# Nanobody variants against a plasmid stabilization protein

Target, a plasmid stabilization protein from Pseudomonadota: MARIELAPEVFDDFDRFFDHIAQHDPGAAPERIGEILEAFKILTHSPLIGRPVQGGKRELVIGRATRGYVALYHYLAAIDTVFVLAVRSQREADFKRLP

Starting nanobody (VHH), numbered sequentially along the chain: QVQLVESGGGLVQAGGSLRLSCAASGFTGTINAHAWFRRAPGKEREFVAAIKSSTPSTFYTDSVKGRFTISRDHAKNTVSLQMNSLRPEDTAVYYCATVLLLLLELYWGQGTRVTVSA

Co-folded model of the target and the binder:
Amino acid sequence: MARIELAPEVFDDFDRFFDHIAQHDPGAAPERIGEILEAFKILTHSPLIGRPVQGGKRELVIGRATRGYVALYHYLAAIDTVFVLAVRSQREADFKRLP
Amino acid sequence: QVQLVESGGGLVQAGGSLRLSCAASGFTGTINAHAWFRRAPGKEREFVAAIKSSTPSTFYTDSVKGRFTISRDHAKNTVSLQMNSLRPEDTAVYYCATVLLLLLELYWGQGTRVTVSA
Repeated sequence: MARIELAPEVFDDFDRFFDHIAQHDPGAAPERIGEILEAFKILTHSPLIGRPVQGGKRELVIGRATRGYVALYHYLAAIDTVFVLAVRSQREADFKRLP
Repeated sequence: QVQLVESGGGLVQAGGSLRLSCAASGFTGTINAHAWFRRAPGKEREFVAAIKSSTPSTFYTDSVKGRFTISRDHAKNTVSLQMNSLRPEDTAVYYCATVLLLLLELYWGQGTRVTVSA
């Protein structure tokens, strides 16, 4: 099974998600974040499941439509490790932290 | 292993007070948030209160605002829920929940029962 590592900036992404969700439905914030984190676990078994994008990275689409999220990640096969680089909701602008 | 242990539940008369505590242990790393949820008999789990770890903002469901206060002791990794002016409709099993980003999960405690008699 591949390991999953979160870039430090991903902690800020989840802090932002908490605030955004909680403004509309505070009860949904912990649960929605938990669902996103659970979805990352598919990458331990299927690290190449995400859509290839520029720079050797991939995107994992989590959920659907206006309630969905996208995780930008890089899989390093040599050490069997997925690095999650950024997460954003599908309602946000594109990722700012392009390598 | 991660453990969340709730305490402080019990039987109380309407208008009374209880203080719930949740002790988190068995992990290292950053907690995103702590929350309290409750489940009344025959109903779905509902949100009660949350507190973020970073910028400690608090959030409450409307029915408990002004009566319940969530707080955190960051030194001890405990979160508390002070429940005042209790009503029979507050009767439920109360669950502590914690979001642990490095462990990729939302963790739940076993729950503590609160019964508010008329």

Every gain, loss and lack of change described here was computed rather than measured, as were the structures.

1. The first candidate put E105P into CDR3 of the starting nanobody, the initial template, and the modelled interface deteriorated sharply. E105 had formed a salt bridge with target K41 while lying near the like-charged target E38. With proline, the binder could not be placed reliably. Proline restricts the backbone and lacks an amide hydrogen, so it may have distorted the loop. The edit was dropped.

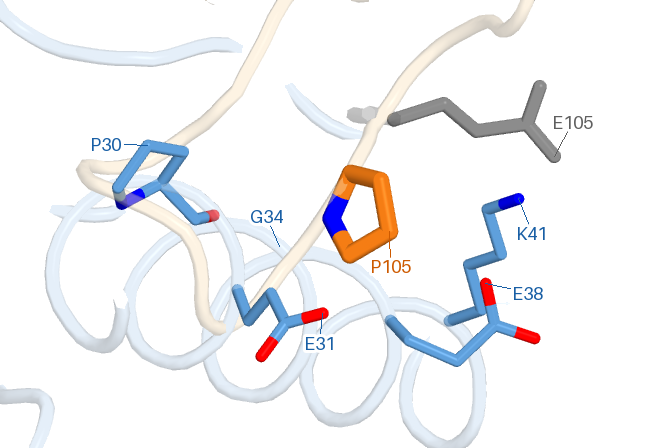
E105P laid onto the earlier design's pose, with the old side chain in gray, the new one in orange and target P30, E31, G34, E38 and K41 in blue. Each close-up shows one of several predicted models, with close polar atoms joined by dashes; the text follows the consensus of the predictions, so the two can differ.

2. A33L, in CDR1, was predicted to be harmless but no help. Alanine had rested against target F18, and leucine reached target P30 as well. Elsewhere, binder T30, F37 and V99 lost their contacts with target F11, E31 and P30, respectively, which may have offset the extra reach. The template kept alanine.

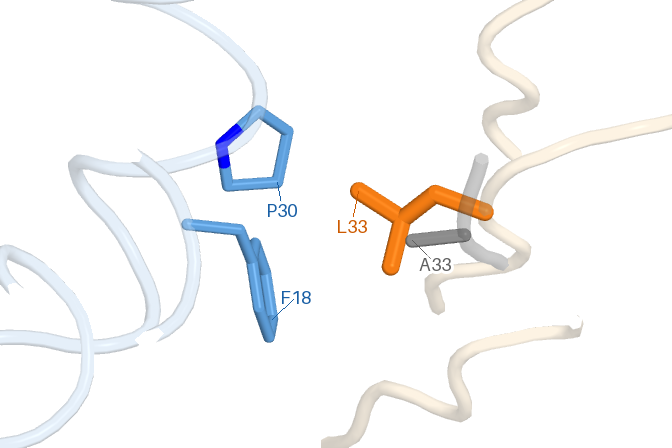
A33L beside target F18 and P30.

3. With E105K in CDR3, the modelled interface improved. Lysine gave up the salt bridge to target K41 and only grazed target L37 and E38, but the edit removed a negative charge from beside E38. Binder framework residue F37 also gained contact with target G27. Relief of the repulsion probably outweighed the lost bridge, and this candidate became the template.

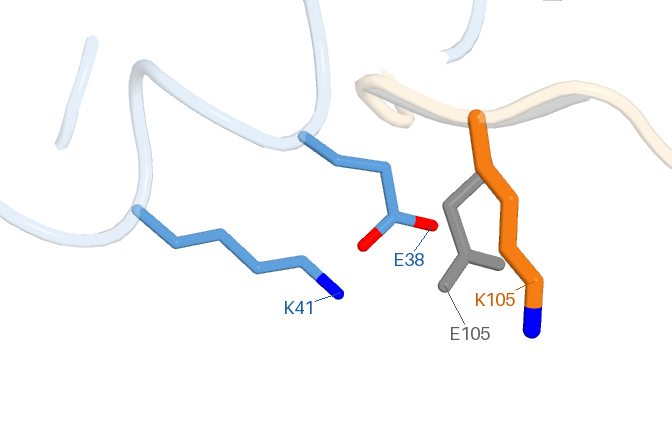
E105K with target E38 and K41.

4. Predicted affinity was far lower after the CDR2 edit K52H. Lysine had made salt bridges to target D15 and D19 and lain against F18 on the same helix, whereas the histidine candidate had no dependable binding position. Histidine is shorter and mostly uncharged at neutral pH, so it was probably a poor partner for this acidic patch. K52 was retained.

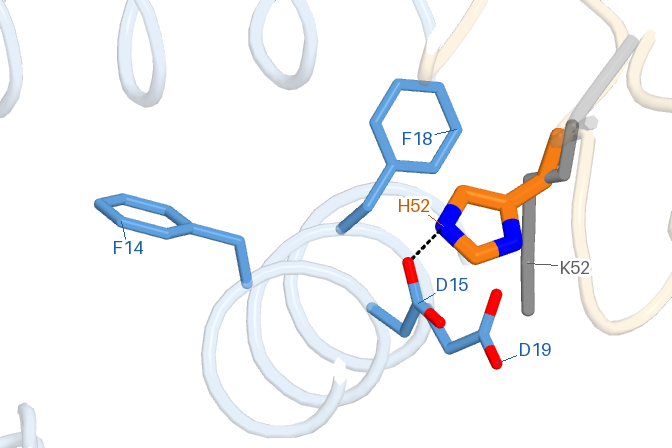
K52H near target F14, D15, F18 and D19.

5. The CDR3 pair L102R and L104K was expected to hurt badly. L102 had touched target L6 and F11, and arginine kept only F11. K104 preserved leucine's contacts with target I4, L6 and L37 and added a hydrogen bond to the I4 backbone. Placing charges on so hydrophobic a surface likely cost more than that bond returned, though the effects of the edits could not be separated. Neither was kept.

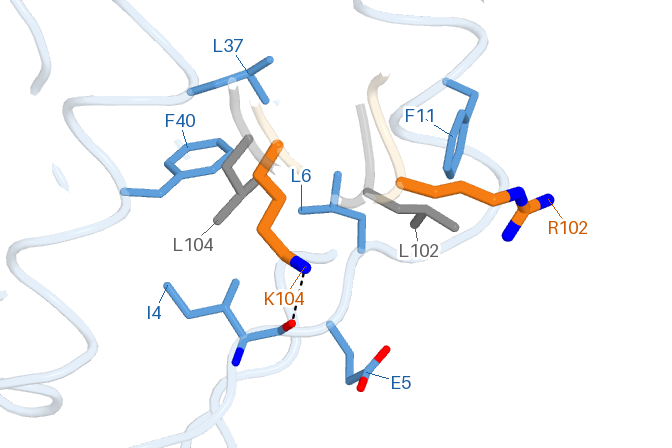
L102R and L104K among target I4, E5, L6, F11, L37 and F40.

6. F59Y, in CDR2, left predicted affinity about the same. Tyrosine covered target F18, A22 and P26 as phenylalanine had, and added a hydrogen bond to target D19. The shared aromatic ring seemed to be what mattered, perhaps because the new bond merely replaced one to water. The template was unchanged.

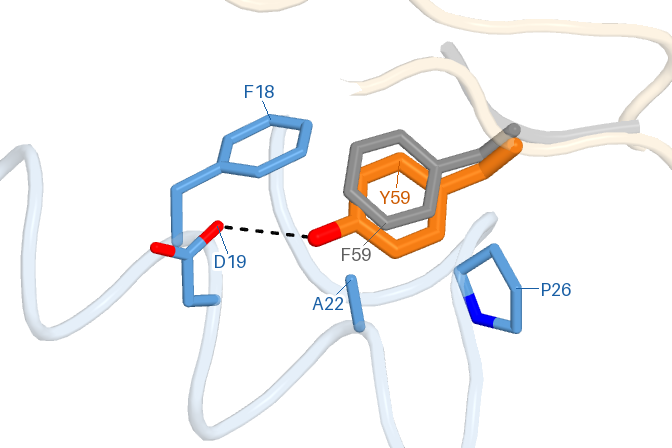
F59Y with target F18, D19, A22 and P26.

7. Combining A50P in CDR2 with L101N in CDR3 was predicted to be very harmful. A50 had only brushed target F18, but L101 had nestled among target F11, F14 and L37. No trustworthy arrangement of the complex emerged for the candidate. A polar amide in that hydrophobic patch, a backbone strained by proline, or both could have been responsible. Both edits were discarded.

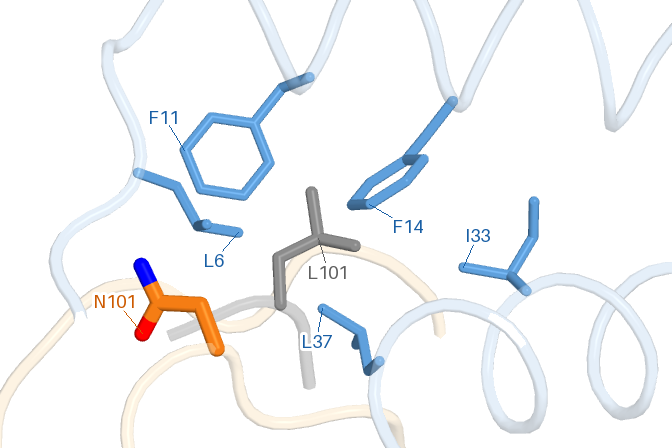
L101N amid target L6, F11, F14, I33 and L37.

8. The modelled interface held level with S54H in CDR2. Serine's hydrogen bond to target D15 gave way to simple contact between histidine and that residue. Neighbouring binder T55 now touched D15 and hydrogen-bonded to it, which may have compensated, and binder L104 gained contact with target F40. The edit was not carried forward.

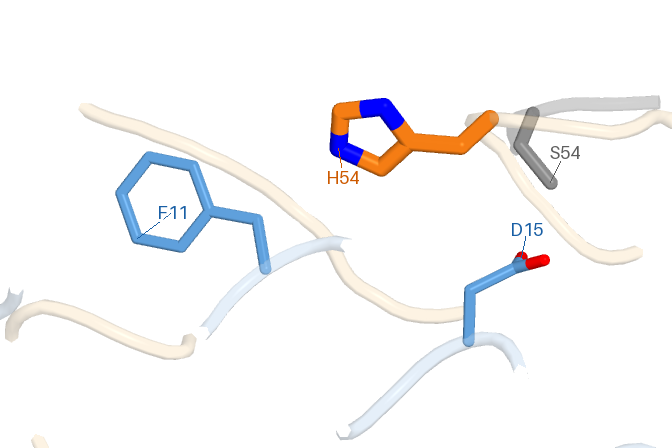
S54H next to target F11 and D15.

9. K105R, in CDR3, was expected neither to help nor to hurt. Where lysine had skimmed target L37 and E38, arginine lay against E38 and formed a salt bridge with it. That this brought no clear benefit suggested that removing the acid at position 105 had mattered more than pairing with E38. Lysine stayed in the template.

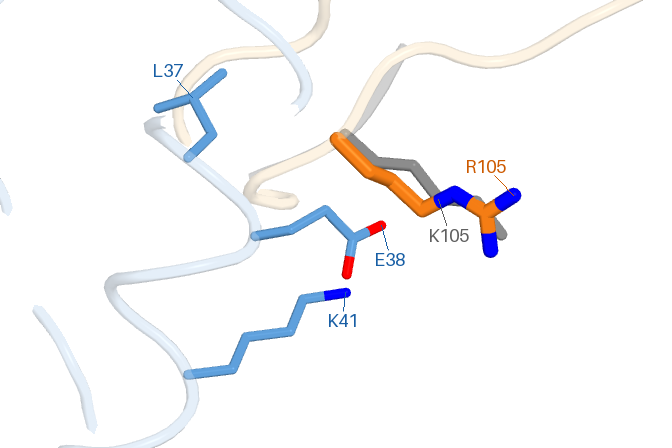
K105R with target L37, E38 and K41.

10. A candidate carrying A33G in CDR1 and L101G in CDR3 had much lower predicted affinity. The edits removed the side chains that had met target F18 (from position 33) and target F11, F14 and L37 (from position 101), and the binder's placement became uncertain. Lost hydrophobic contact and floppier loops were both plausible causes. As in candidate 7, L101 had not been changed alone, so its share remained unknown. The pair was rejected.

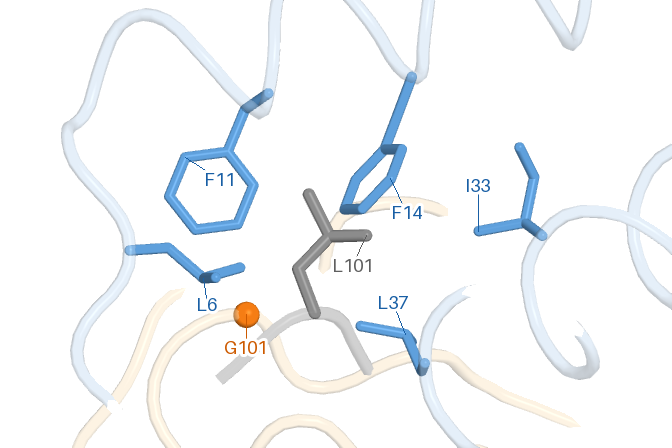
L101G with target L6, F11, F14, I33 and L37.

11. When N32R in CDR1 was joined with S54G in CDR2, the modelled interface deteriorated greatly. N32 had made glancing contact with target F14, D15, F18 and I33, while arginine leaned on target F11 instead. Glycine lost serine's hydrogen bond to target D15, although binder T55 gained a backbone hydrogen bond to that residue. Since candidate 8 had tolerated losing the serine, the bulky, charged arginine was a reasonable suspect, but glycine's flexibility could not be excluded. The template stayed as it was.

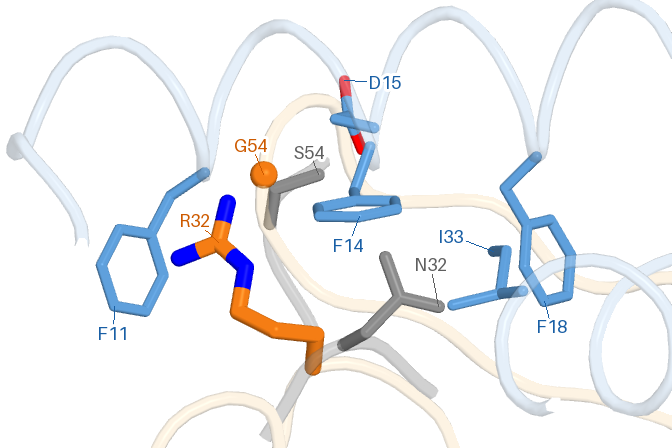
N32R and S54G near target F11, F14, D15, F18 and I33.

12. H34T in CDR1 and P56G in CDR2 were together predicted to be harmless. Neither position kept up any contact with the target before or after the edits, which probably explained the lack of effect. They offered no gain and were not adopted.

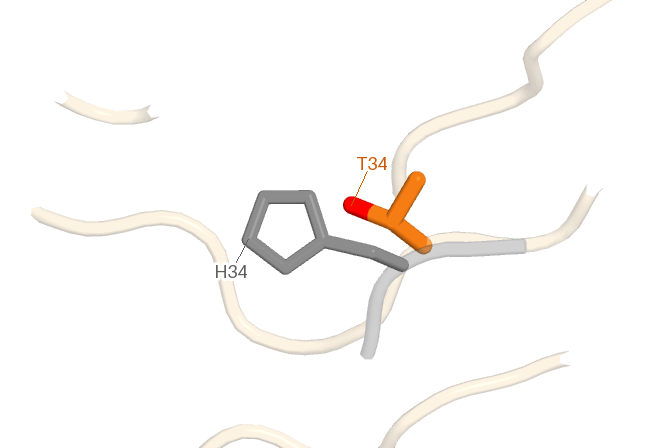
H34T, with no target residue close enough to be drawn.

13. The CDR3 edit L104M was expected to hurt severely. Leucine had sat against target I4, L6 and L37; methionine kept I4 and L37 but exchanged L6 for target F40. Branched leucine may have fitted this surface better than the more flexible methionine, although so modest a shift in contacts did not fully explain so large an effect. Leucine was kept.

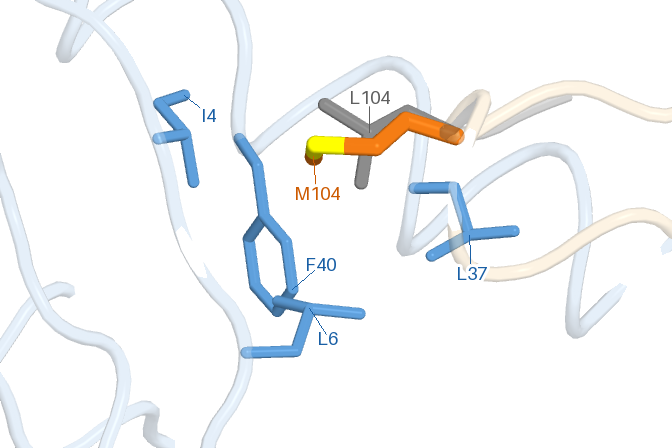
L104M among target I4, L6, L37 and F40.

14. Predicted affinity was higher with the adjacent CDR1 edits N32L and A33V. In place of asparagine's faint contacts, leucine settled against target F11, F14 and D15, while valine maintained alanine's contact with target F18. Binder F37 lost touch with target G27, and binder L102 with target F11. Better hydrophobic coverage of the helix's aromatic face was the likely benefit, though neither edit was tested alone. Both went into the new template.

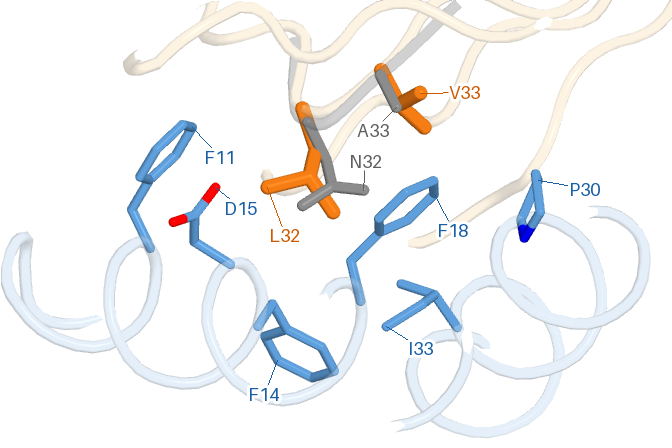
N32L and A33V with target F11, F14, D15, F18, P30 and I33.

15. T30G, also in CDR1, was predicted to be helpful. Threonine had pressed against target F11, which glycine scarcely reached, and contacts from binder L102 to target L6 and from binder L104 to target K41 also disappeared. These losses did not explain the gain; glycine may have let the loop adopt a more comfortable shape. The candidate became the template.

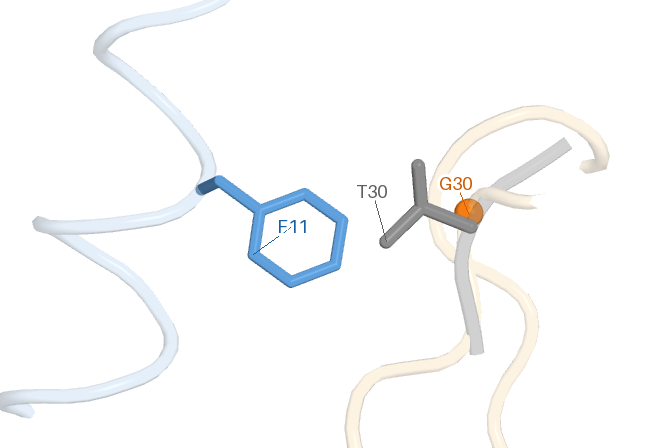
T30G beside target F11.

16. The CDR2 edit P56D made no appreciable difference to the modelled interface. Neither proline nor aspartate engaged the target consistently, in line with the tolerance of glycine there in candidate 12. The template retained proline.

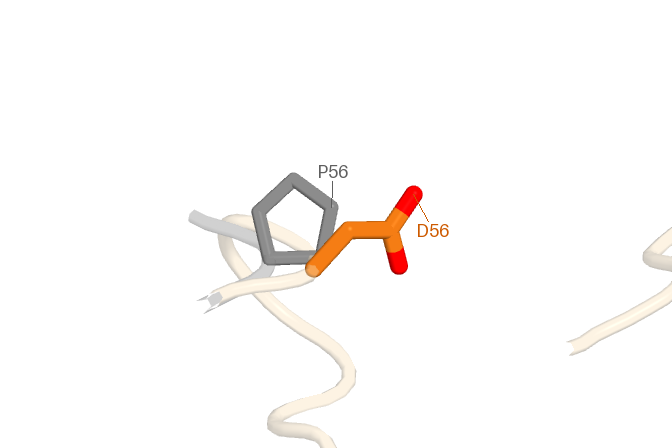
P56D, with no target residue near enough to be shown.

17. With I31F in CDR1 and L106V in CDR3, predicted affinity was far lower. Position 31 made only slight contact with target F11 as either residue. L106 had lain against target E31, whereas the shorter valine merely grazed target P30 and G34. Binder L32 gained contact with target F18, but binder F37 and L104 lost target E31 and L37, respectively. Looser packing along that second target helix may have caused the decline, though it could not be assigned to either edit. Neither was carried forward.

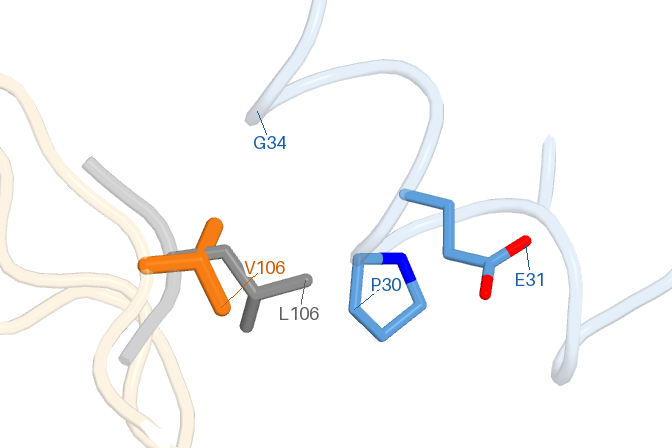
L106V near target P30, E31 and G34.

The best design overall carried T30G, N32L, A33V and E105K. Its interface was modelled with confidence and was greatly improved over that of the starting nanobody.

Final sequence: QVQLVESGGGLVQAGGSLRLSCAASGFTGGILVHAWFRRAPGKEREFVAAIKSSTPSTFYTDSVKGRFTISRDHAKNTVSLQMNSLRPEDTAVYYCATVLLLLLKLYWGQGTRVTVSA

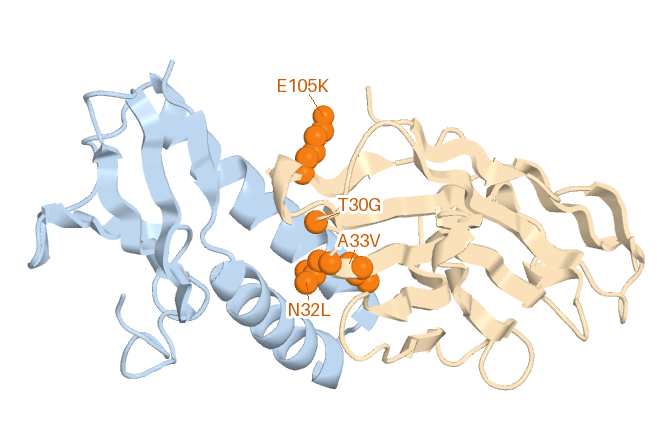
The whole final complex, with the target in pale blue, the binder in pale orange and the side chains that differ from the start as orange spheres.

Against this target, the predictions favored hydrophobic side chains over the surface formed by target I4, L6, F11, F14, F18, I33 and L37. In the final binder, L101 and L104 covered it from CDR3, and L32 and V33 from CDR1. Shape appeared to count along with hydrophobicity, since even methionine was a poor substitute at 104. An aromatic ring at binder position 59, either phenylalanine or tyrosine, extended the coverage to target A22 and P26. Binder F47 met target P26 and G27, V99 met target P30, and F37 and L106 met target E31, although none of these binder residues was tested alone.

The predictions also favored charges suited to the target's acidic residues. Binder K52 bridged to target D15 and D19, with binder S54 hydrogen-bonded to D15, and framework R45 paired with target E31. Near target E38, lysine or arginine at binder position 105 was preferred to glutamate. Glycine was favored over threonine at binder position 30, while positions 34 and 56 tolerated the edits tried, and extra polar bonds from 59 or 105 added nothing clear.

The binder edits to avoid, by these predictions, were histidine at 52, methionine at 104 and proline at 105. Paired edits also argued, less directly, against a polar or absent side chain at 101, positive charge at 32, 102 or 104, and a shorter side chain at 106.